The target is a toxin from Elstera, possibly a single domain of it: MARVIVSPEARNTLKNIEYYSTQNWGEARAIAYLRQMFHAFDLLAENPELGRYRADLPPPYLAYSVGSHLIVYRYDQPSDQVQLLSLLHPAMDIATQVRDLLTRRLAQKRTP

The starting binder is a nanobody, numbered sequentially along its chain: QVQLQESGGGLVQAGGSLRLSCAASGRTSSLQLMGWFRQAPGKEREFVAAIQLKRNVVYDADSVKGRFAISRDNAKNTVYLQMNSLKPEDTAVYYCAADSRFFLDPQDPTFDYWGQGTQVTVSS

Predicted starting complex, target first:
């Protein structure tokens, strides 16, 4: 079973989902939605290839739909890790969002 | 009530390794999240790493990614922080934290339970 690594961006998105869902639906329904998200993480830990490649995602990133969100991730086979990049809403421009995230990560890696 | 006890801190040369442990005792069955924070002199407490106790999900701070690894003992409410390639900048008091909420942002310093802290000093 792979280990799921939650990136800082994915962590911020989970926080925002919890906050926004609580404001709109109340705490109980927000927690139920988050349980659905974490269940999807468990499924990806068992079977990292459940996601699909998409034309708007660069390799090696895959997407897996859960509720109203798209889990964008990659599987790193040497470390047996499902590395979450972000959780995106399908109404977003997925290609632009992912490009921006990856550009920021490359800039951070150039820091000595 | 939950009590957290850290161990494994100490003095180590730069490039060296240490393994911190945190044991939870008391009413531990409801715990969902455990993690590590650190505080250097004159700085705010900062998040290091966290693990969901009932699933295989971990969170790392960017500042320690690739060098530190959080893990747990499946049979106990004990978590570990393996610290490799230590730098003088890692010198801090390291605190264990735990919480019973199904969801808490692991960077949020509002965890319900905290340990007393253990000093890690990395010399040049």
């Amino acid at each position: 079973m792979a280990r799921v690594i939650v990136s800082p961006e994915a962590r911020n998105t989970l926080k925002n989902i919890e906050y926004y869902s609580t404001q709109n639906w109340g705490e109980a329904r927000a927690i139920a939605y988050l349980r659905q998200m974490f269940h999807a993480f468990d499924l990806l830990a068992e079977n990292p290839e459940l996601g699909r490649y998409r034309a708007d995602l660069p390799p090696p990133y895959l997407a897996y739909s859960v509720g109203s969100h798209l889990i964008v991730y990659r599987y790193d086979q040497p470390s047996d890790q499902v590395q979450l990049l972000s959780l995106l809403h399908p109404a977003m421009d997925i290609a632009t969002q992912v490009r921006d995230l990856l550009t920021r990560r490359l800039a951070q890696k150039r820091t000595p | 009530q939950v009590q957290l006890q850290e161990s494994g801190g100490g003095l180590v040369q730069a490039g060296g390794s240490l393994r911190l442990s945190c044991a939870a005792s008391g009413r531990t069955s409801s715990l969902q999240l455990m993690g590590w924070f650190r505080q250097a002199p004159g700085k705010e407490r900062e998040f290091v790493a966290a693990i969901q106790l009932k699933r295989n999900v971990v969170y790392d701070a960017d500042s320690v990614k690739g060098r530190f690894a959080i893990s747990r003992d499946n049979a106990k409410n004990t978590v570990y922080l393996q610290m490799n390639s230590l730098k003088p900048e890692d010198t801090a008091v390291y605190y264990c934290a735990a919480d019973s909420r199904f969801f808490l942002d692991p960077q949020d310093p509002t965890f319900d339970y905290w340990g007393q802290g253990t000093q890690v000093t990395v010399s040049s």

All structures and outcomes here are computed predictions, and none has been confirmed by experiment.

The binding outlook for Asn56Ser + Phe102Leu + Phe103Ile was predicted to be strongly negative. In CDR3, Leu102 still reached the toxin's Phe38 but lost its Leu34 and Arg35, while Ile103 kept the old ring's partners. In CDR2, Ser56 exchanged contacts with the toxin's Ala2 and Arg3 for hydrogen bonds to its Asp42. Smaller side chains may have filled the site less well, though no single substitution could be blamed.

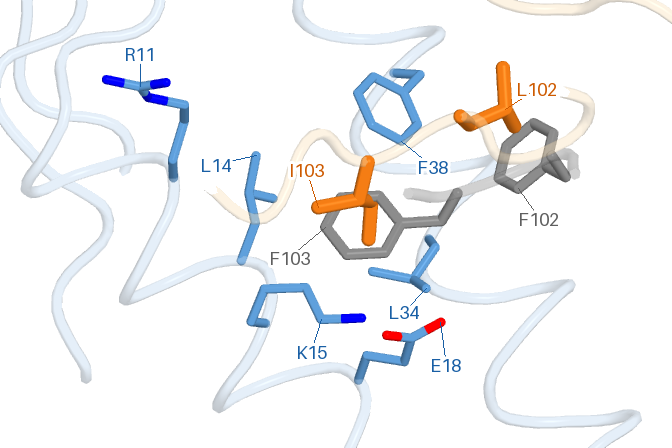
Phe103Ile + Phe102Leu near target Leu14, Leu34 and Phe38, with the old binder laid onto the new pose; old side chains are gray, new ones orange and target residues blue. Only one of the repeated predictions is pictured each time, with dashes for its possible hydrogen bonds; some don't hold up in repeat predictions, and the text doesn't count them.

Following Arg55His, the modelled complex showed improved binding. Arg55 in CDR2 had lain against the toxin's Phe38 and formed a salt bridge with its Asp42. Histidine kept the Phe38 contact and both packed against and hydrogen-bonded to Asp42, so a compact polar ring apparently suited this spot better than a long charged chain. Nearby, the binder's Asn56 shifted toward the target's Met1 and Asp42. This mutant became the running best.

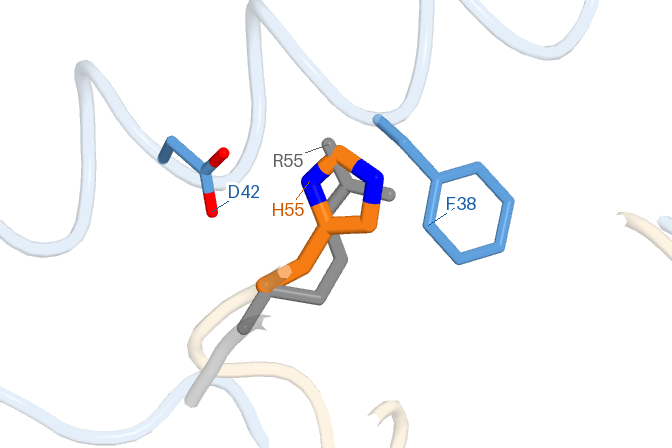
Arg55His beside target Phe38 and Asp42.

Predicted affinity for Phe102Leu + Phe103Ile + Asp105Ser was compromised. Leu102 kept its partners this time, but Ile103 lost the toxin's Lys15. Asp105 had formed salt bridges with the toxin's Arg11 and Lys15, whereas neutral serine only grazed Lys15. Lost charge pairing and lost aromatic bulk were both plausible causes.

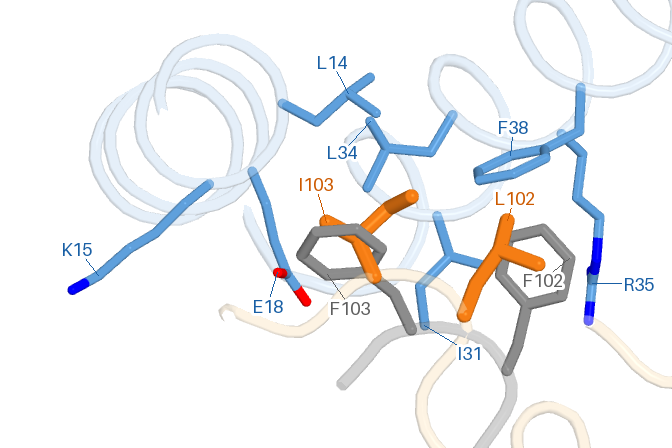
Phe103Ile + Phe102Leu with target Leu14, Lys15, Glu18, Leu34, Arg35 and Phe38.

Phe103Ile alone had a negative predicted outlook. Like the ring, isoleucine touched the toxin's Leu14, Lys15, Glu18, Leu34 and Phe38, but the binder's Gln107 lost its packing and hydrogen bond with target Arg11. Touching the same residues need not mean fitting equally well, and the broad ring may also have helped position the loop.

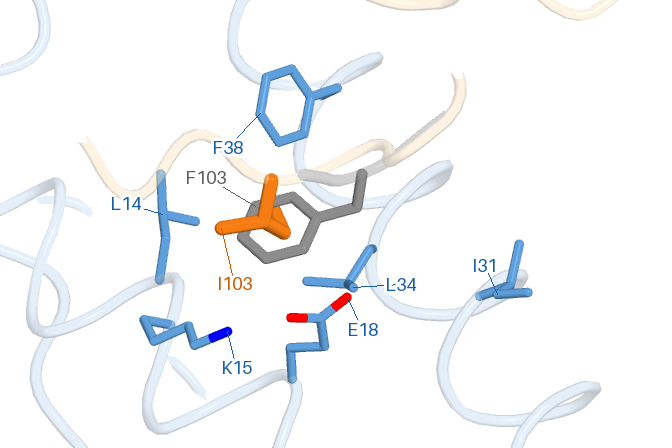
Phe103Ile among target Leu14, Lys15, Glu18, Leu34 and Phe38.

After Lys54Asn + Phe102Trp + Phe103Tyr, the modelled complex showed severely impaired binding. Binder position 54 had hardly engaged the target, and Trp102 preserved the old contacts. Tyr103, however, kept only the toxin's Lys15 and left the hydrophobic patch of Leu14, Leu34 and Phe38. Its hydroxyl may have been hard to bury there, or the larger tryptophan may have crowded it out.

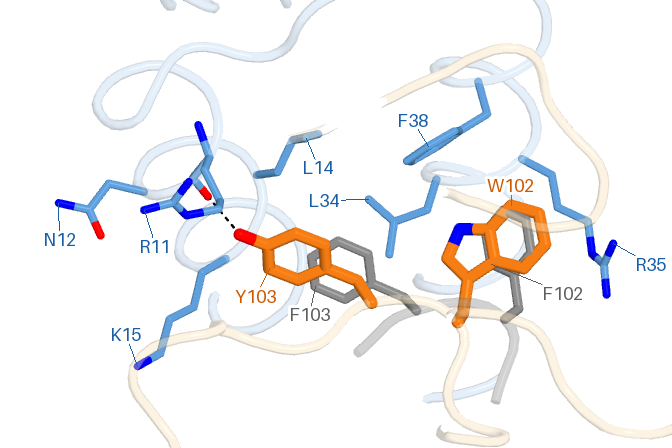
Phe103Tyr + Phe102Trp with target Arg11, Leu14, Lys15, Leu34, Arg35 and Phe38.

For Val57Arg + Phe103Ile + Asp105Ala, predicted affinity was badly compromised. The binder could not be placed reliably, so the new contacts were unknown. Val57 had rested on the toxin's Phe38 and Phe41, an unpromising setting for a bulky charge, and the mutant also gave up the ring at 103 and the salt bridges of Asp105.

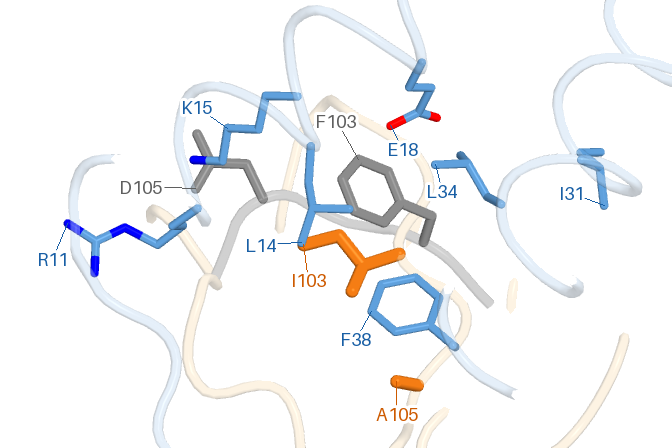
Phe103Ile + Asp105Ala with target Arg11, Leu14, Lys15, Leu34 and Phe38.

The computed outlook for Asn56Asp was strongly negative, and again no dependable binding arrangement emerged. Asn56 had touched the toxin's Met1 and used its backbone to hydrogen-bond with target Val4 and Asp42. Aspartate is nearly the same shape as asparagine, so repulsion from Asp42 was the likeliest explanation.

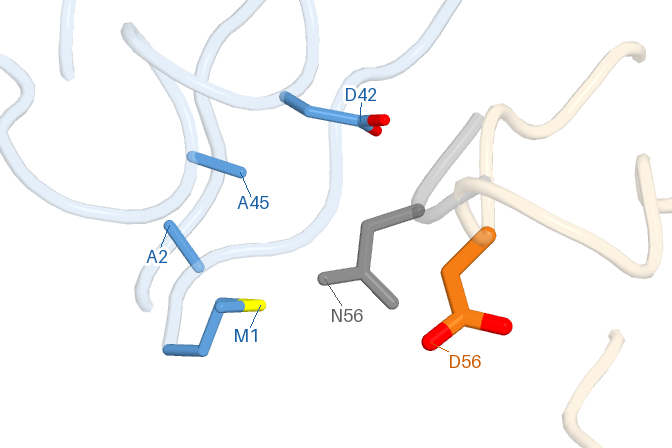
Asn56Asp, laid onto the earlier design's pose, near target Met1, Ala2, Asp42 and Ala45.

With Asn56Ser + Val58Thr + Pro106Leu, modelled binding was impaired. Ser56 kept its backbone bonds but lost the toxin's Met1. Thr58 still paired, backbone to backbone, with the target strand at Val4 and Val6, yet packed on Arg3 instead of the hydrophobic Ile5. Leu106 lay against target Arg11 as proline had, while the binder's Gln107 let go of it. Reduced packing in CDR2 was one possible cause.

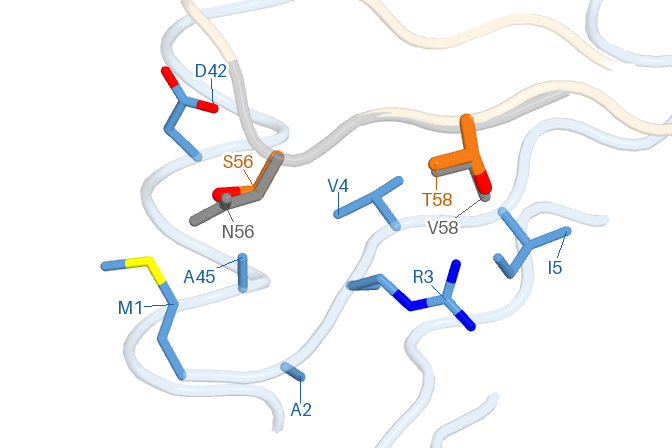
Asn56Ser + Val58Thr near target Met1, Arg3, Val4, Ile5 and Asp42.

Predicted affinity for Asn56Phe + Leu104Pro + Pro106Leu was improved. Phe56 retained the backbone bonds and spread across the toxin's Met1, Asp42 and Ala45. Leu104 had made no lasting contact, but the backbone of Pro104 hydrogen-bonded to target Arg11. That arginine also lay against the binder's Leu106 and Phe103 and gained a hydrogen bond from Tyr59, replacing the one from Gln107. Moving the proline may have reshaped CDR3 around Arg11, although the credit could not be divided. All three substitutions entered the running best.

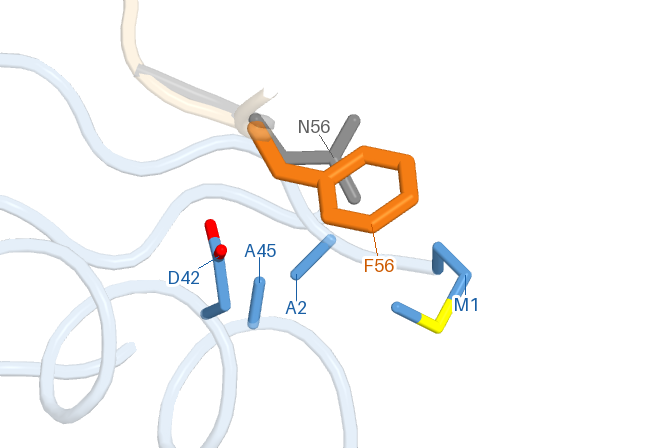
Asn56Phe with target Met1, Ala2, Asp42 and Ala45.

Asp105Ser had a neutral predicted outlook. In this background the aspartate only brushed the toxin's Arg11 and Lys15, and serine did likewise, so there was apparently little to lose. The running best kept Asp105.

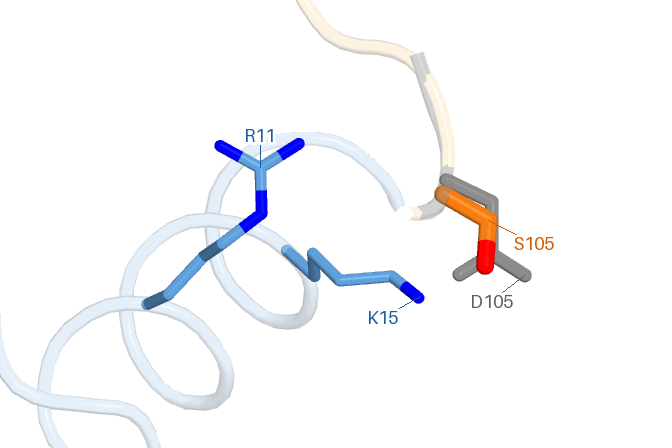
Asp105Ser beside target Arg11 and Lys15.

Following Phe103Ile in the new background, the modelled complex showed impaired binding. Isoleucine stayed on the hydrophobic patch but no longer reached the toxin's Arg11, and the hydrogen bonds to Arg11 from the binder's Tyr59 and Pro104 disappeared too. The ring seemed to support interactions beyond its own.

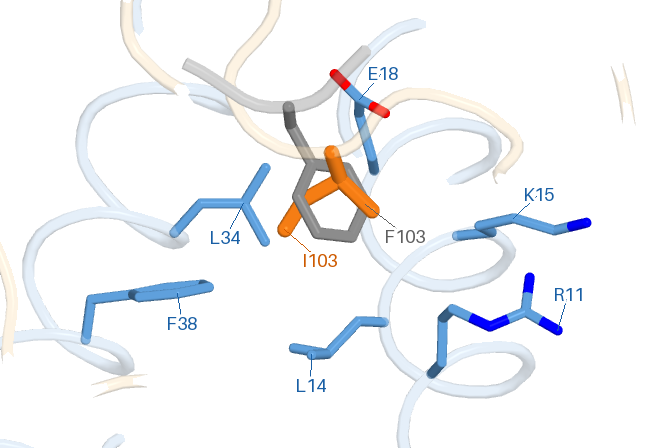
Phe103Ile with target Arg11, Leu14, Lys15, Leu34 and Phe38.

Predicted affinity for Phe103Val was compromised. The still smaller valine lost the toxin's Phe38 as well as Arg11, and the same hydrogen bonds broke. Hydrophobicity alone appeared insufficient without the reach of phenylalanine.

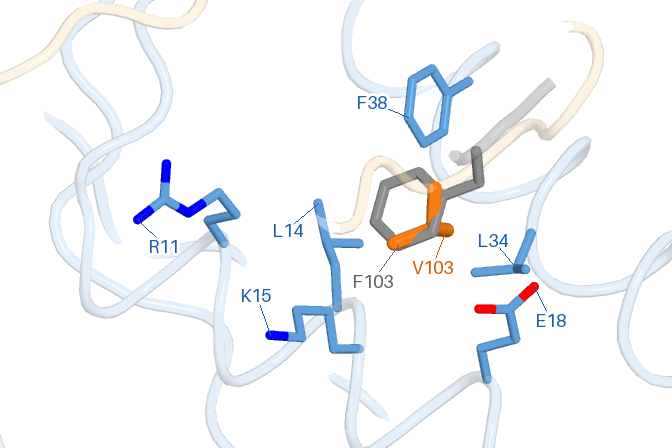
Phe103Val with target Arg11, Leu14, Lys15, Leu34 and Phe38.

For Tyr59Met, the computed outlook was strongly negative. Tyr59 in CDR2 had bridged the toxin's strand and helix, packing on Val6 and Arg11 and hydrogen-bonding to the latter. Methionine, flexible and lacking a hydroxyl, kept only the Arg11 packing, and the binder's Phe102 also lost target Arg35. Both ring and hydroxyl probably mattered.

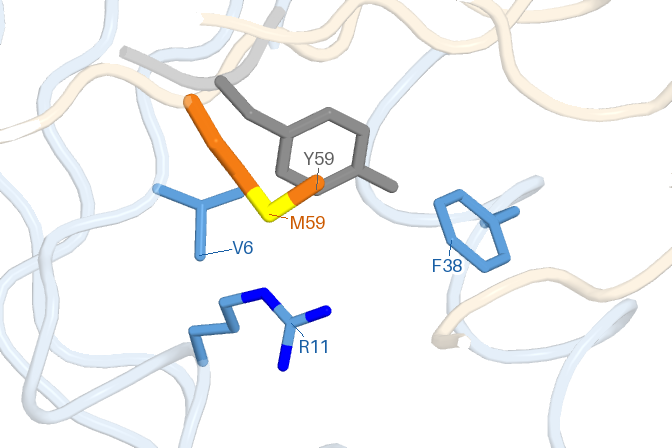
Tyr59Met with target Val6, Arg11 and Phe38.

After Leu106Asp, modelled binding was severely impaired. Aspartate gained a salt bridge with the toxin's Lys15 but abandoned the packing on its Arg11, which also lost its hydrogen bonds with the binder's Tyr59 and Pro104. An exposed charge pair was evidently poor compensation for nonpolar cover over the arginine.

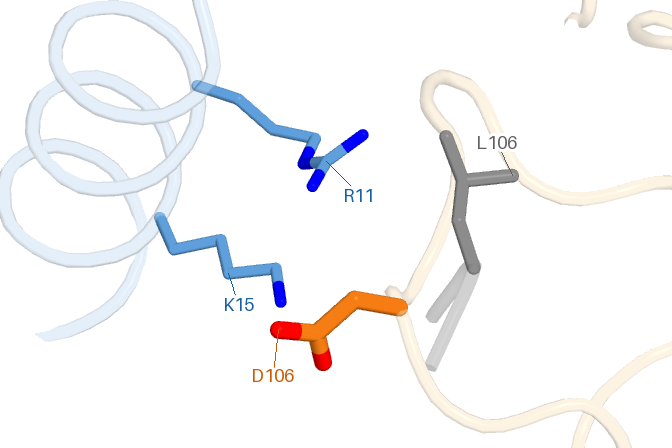
Leu106Asp beside target Arg11 and Lys15.

Phe56Val compromised the predicted affinity. Valine preserved the backbone bonds and the packing on the toxin's Asp42 and Ala45, but fell short of its Met1. That lost reach may have been the cost, as might the branching of valine close to the backbone.

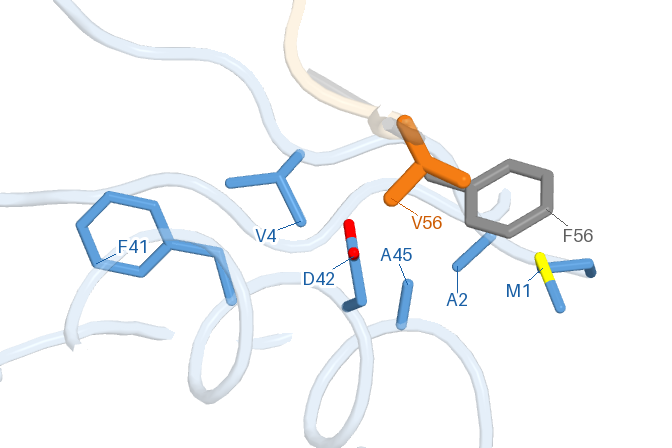
Phe56Val with target Met1, Val4, Asp42 and Ala45.

The predicted outlook for Val58Tyr + Pro104Trp + Asp105Tyr was neutral. Tyr58 added the toxin's Arg3 to the existing Ile5 contact, Trp104 packed on its Arg11 in place of a backbone bond, and Tyr105 touched its Lys15 and hydrogen-bonded to its Glu18. Meanwhile the binder's Tyr59 lost its bond to Arg11, and Phe103 lost target Phe38. Gains and losses may have cancelled, and nothing was carried forward.

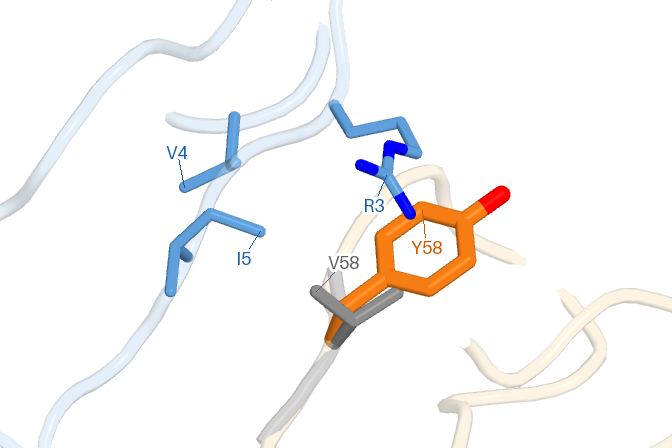
Val58Tyr along target Arg3, Val4 and Ile5.

Following Phe56Asp + Phe102Tyr + Pro104Asp, predicted binding was severely impaired, and the complex was too uncertain for contacts to be read. Asp56 again put a negative charge where the binder met the toxin's Asp42. That may have sufficed, so little could be concluded about the CDR3 substitutions.

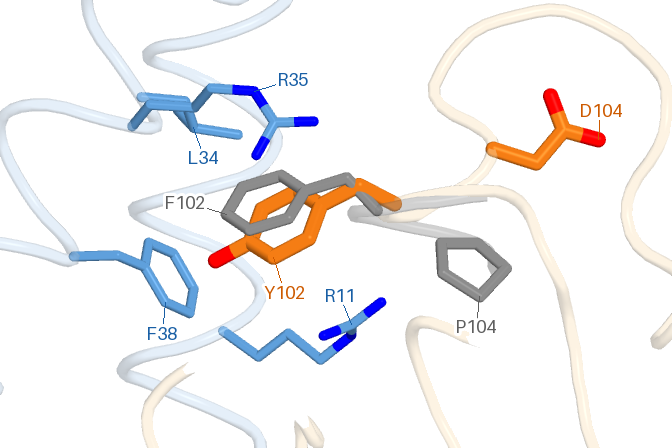
Phe102Tyr + Pro104Asp, laid onto the earlier design's pose, near target Arg11, Leu34, Arg35 and Phe38.

Predicted affinity for Val58Tyr alone was improved. Tyrosine kept the backbone pairing with the toxin's Val4 and Val6 and covered both its Arg3 and Ile5, where valine had reached only Ile5. Those side chains project from the same face of the strand, which probably suited a broad ring. Although the binder's Val57 lost target Val6, this mutant became the running best.

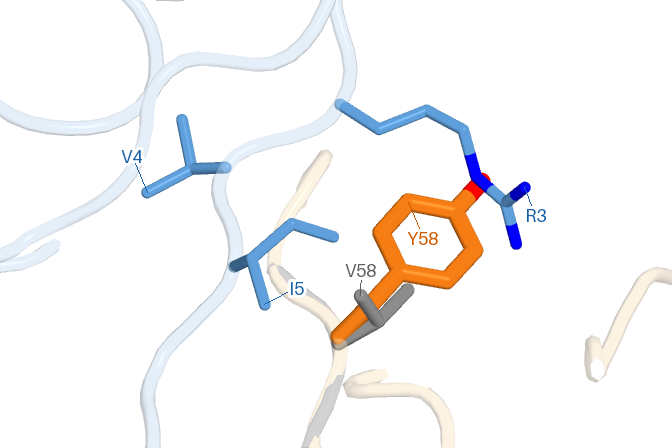
Val58Tyr against target Arg3, Val4 and Ile5.

The reversion Phe56Asn had a neutral predicted outlook. Asparagine gave up packing on the toxin's Asp42 and Ala45 but kept Met1 and hydrogen-bonded to the backbone of Ala2. An aromatic ring was therefore dispensable here, hinting that the earlier gain with Asn56Phe owed something to the accompanying CDR3 substitutions. Phe56 was retained.

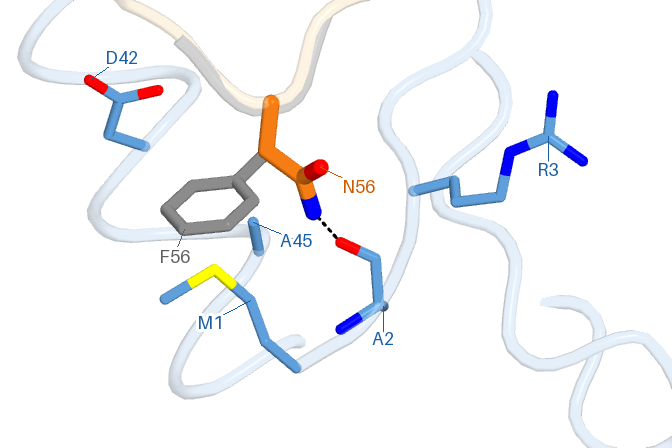
Phe56Asn with target Met1, Ala2, Asp42 and Ala45.

The best design overall carried Arg55His + Asn56Phe + Val58Tyr + Leu104Pro + Pro106Leu. Its interface was confidently modelled, and it was predicted to bind far better than the starting nanobody.

Its sequence was: QVQLQESGGGLVQAGGSLRLSCAASGRTSSLQLMGWFRQAPGKEREFVAAIQLKHFVYYDADSVKGRFAISRDNAKNTVYLQMNSLKPEDTAVYYCAADSRFFPDLQDPTFDYWGQGTQVTVSS

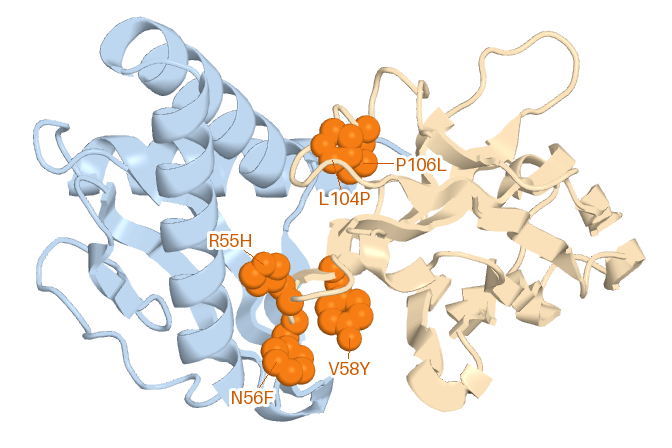
The whole final complex, with the target pale blue, the binder pale orange and side chains that differ from the start as orange spheres.

For this toxin, the predictions favored a CDR2 that paired through its backbone with the target strand at Val4 and Val6, with Tyr58 covering target Arg3 and Ile5. They favored histidine at binder position 55 against target Phe38 and Asp42, and an uncharged residue at 56 that reached target Met1, either phenylalanine or asparagine. Val57 and Phe102 supplied hydrophobic packing around target Phe38, though neither was changed alone. Phenylalanine at 103 outperformed smaller aliphatic residues on the patch of target Leu14, Leu34 and Phe38. Target Arg11 was best served by the ring and hydroxyl of Tyr59, the backbone of Pro104 and nonpolar cover from Leu106, while charge at binder position 105 seemed optional in that arrangement. The predictions argued against aspartate at 56 or 106, shrinking Phe103, replacing Tyr59 with methionine, and new contacts gained at the expense of those around the toxin's Arg11.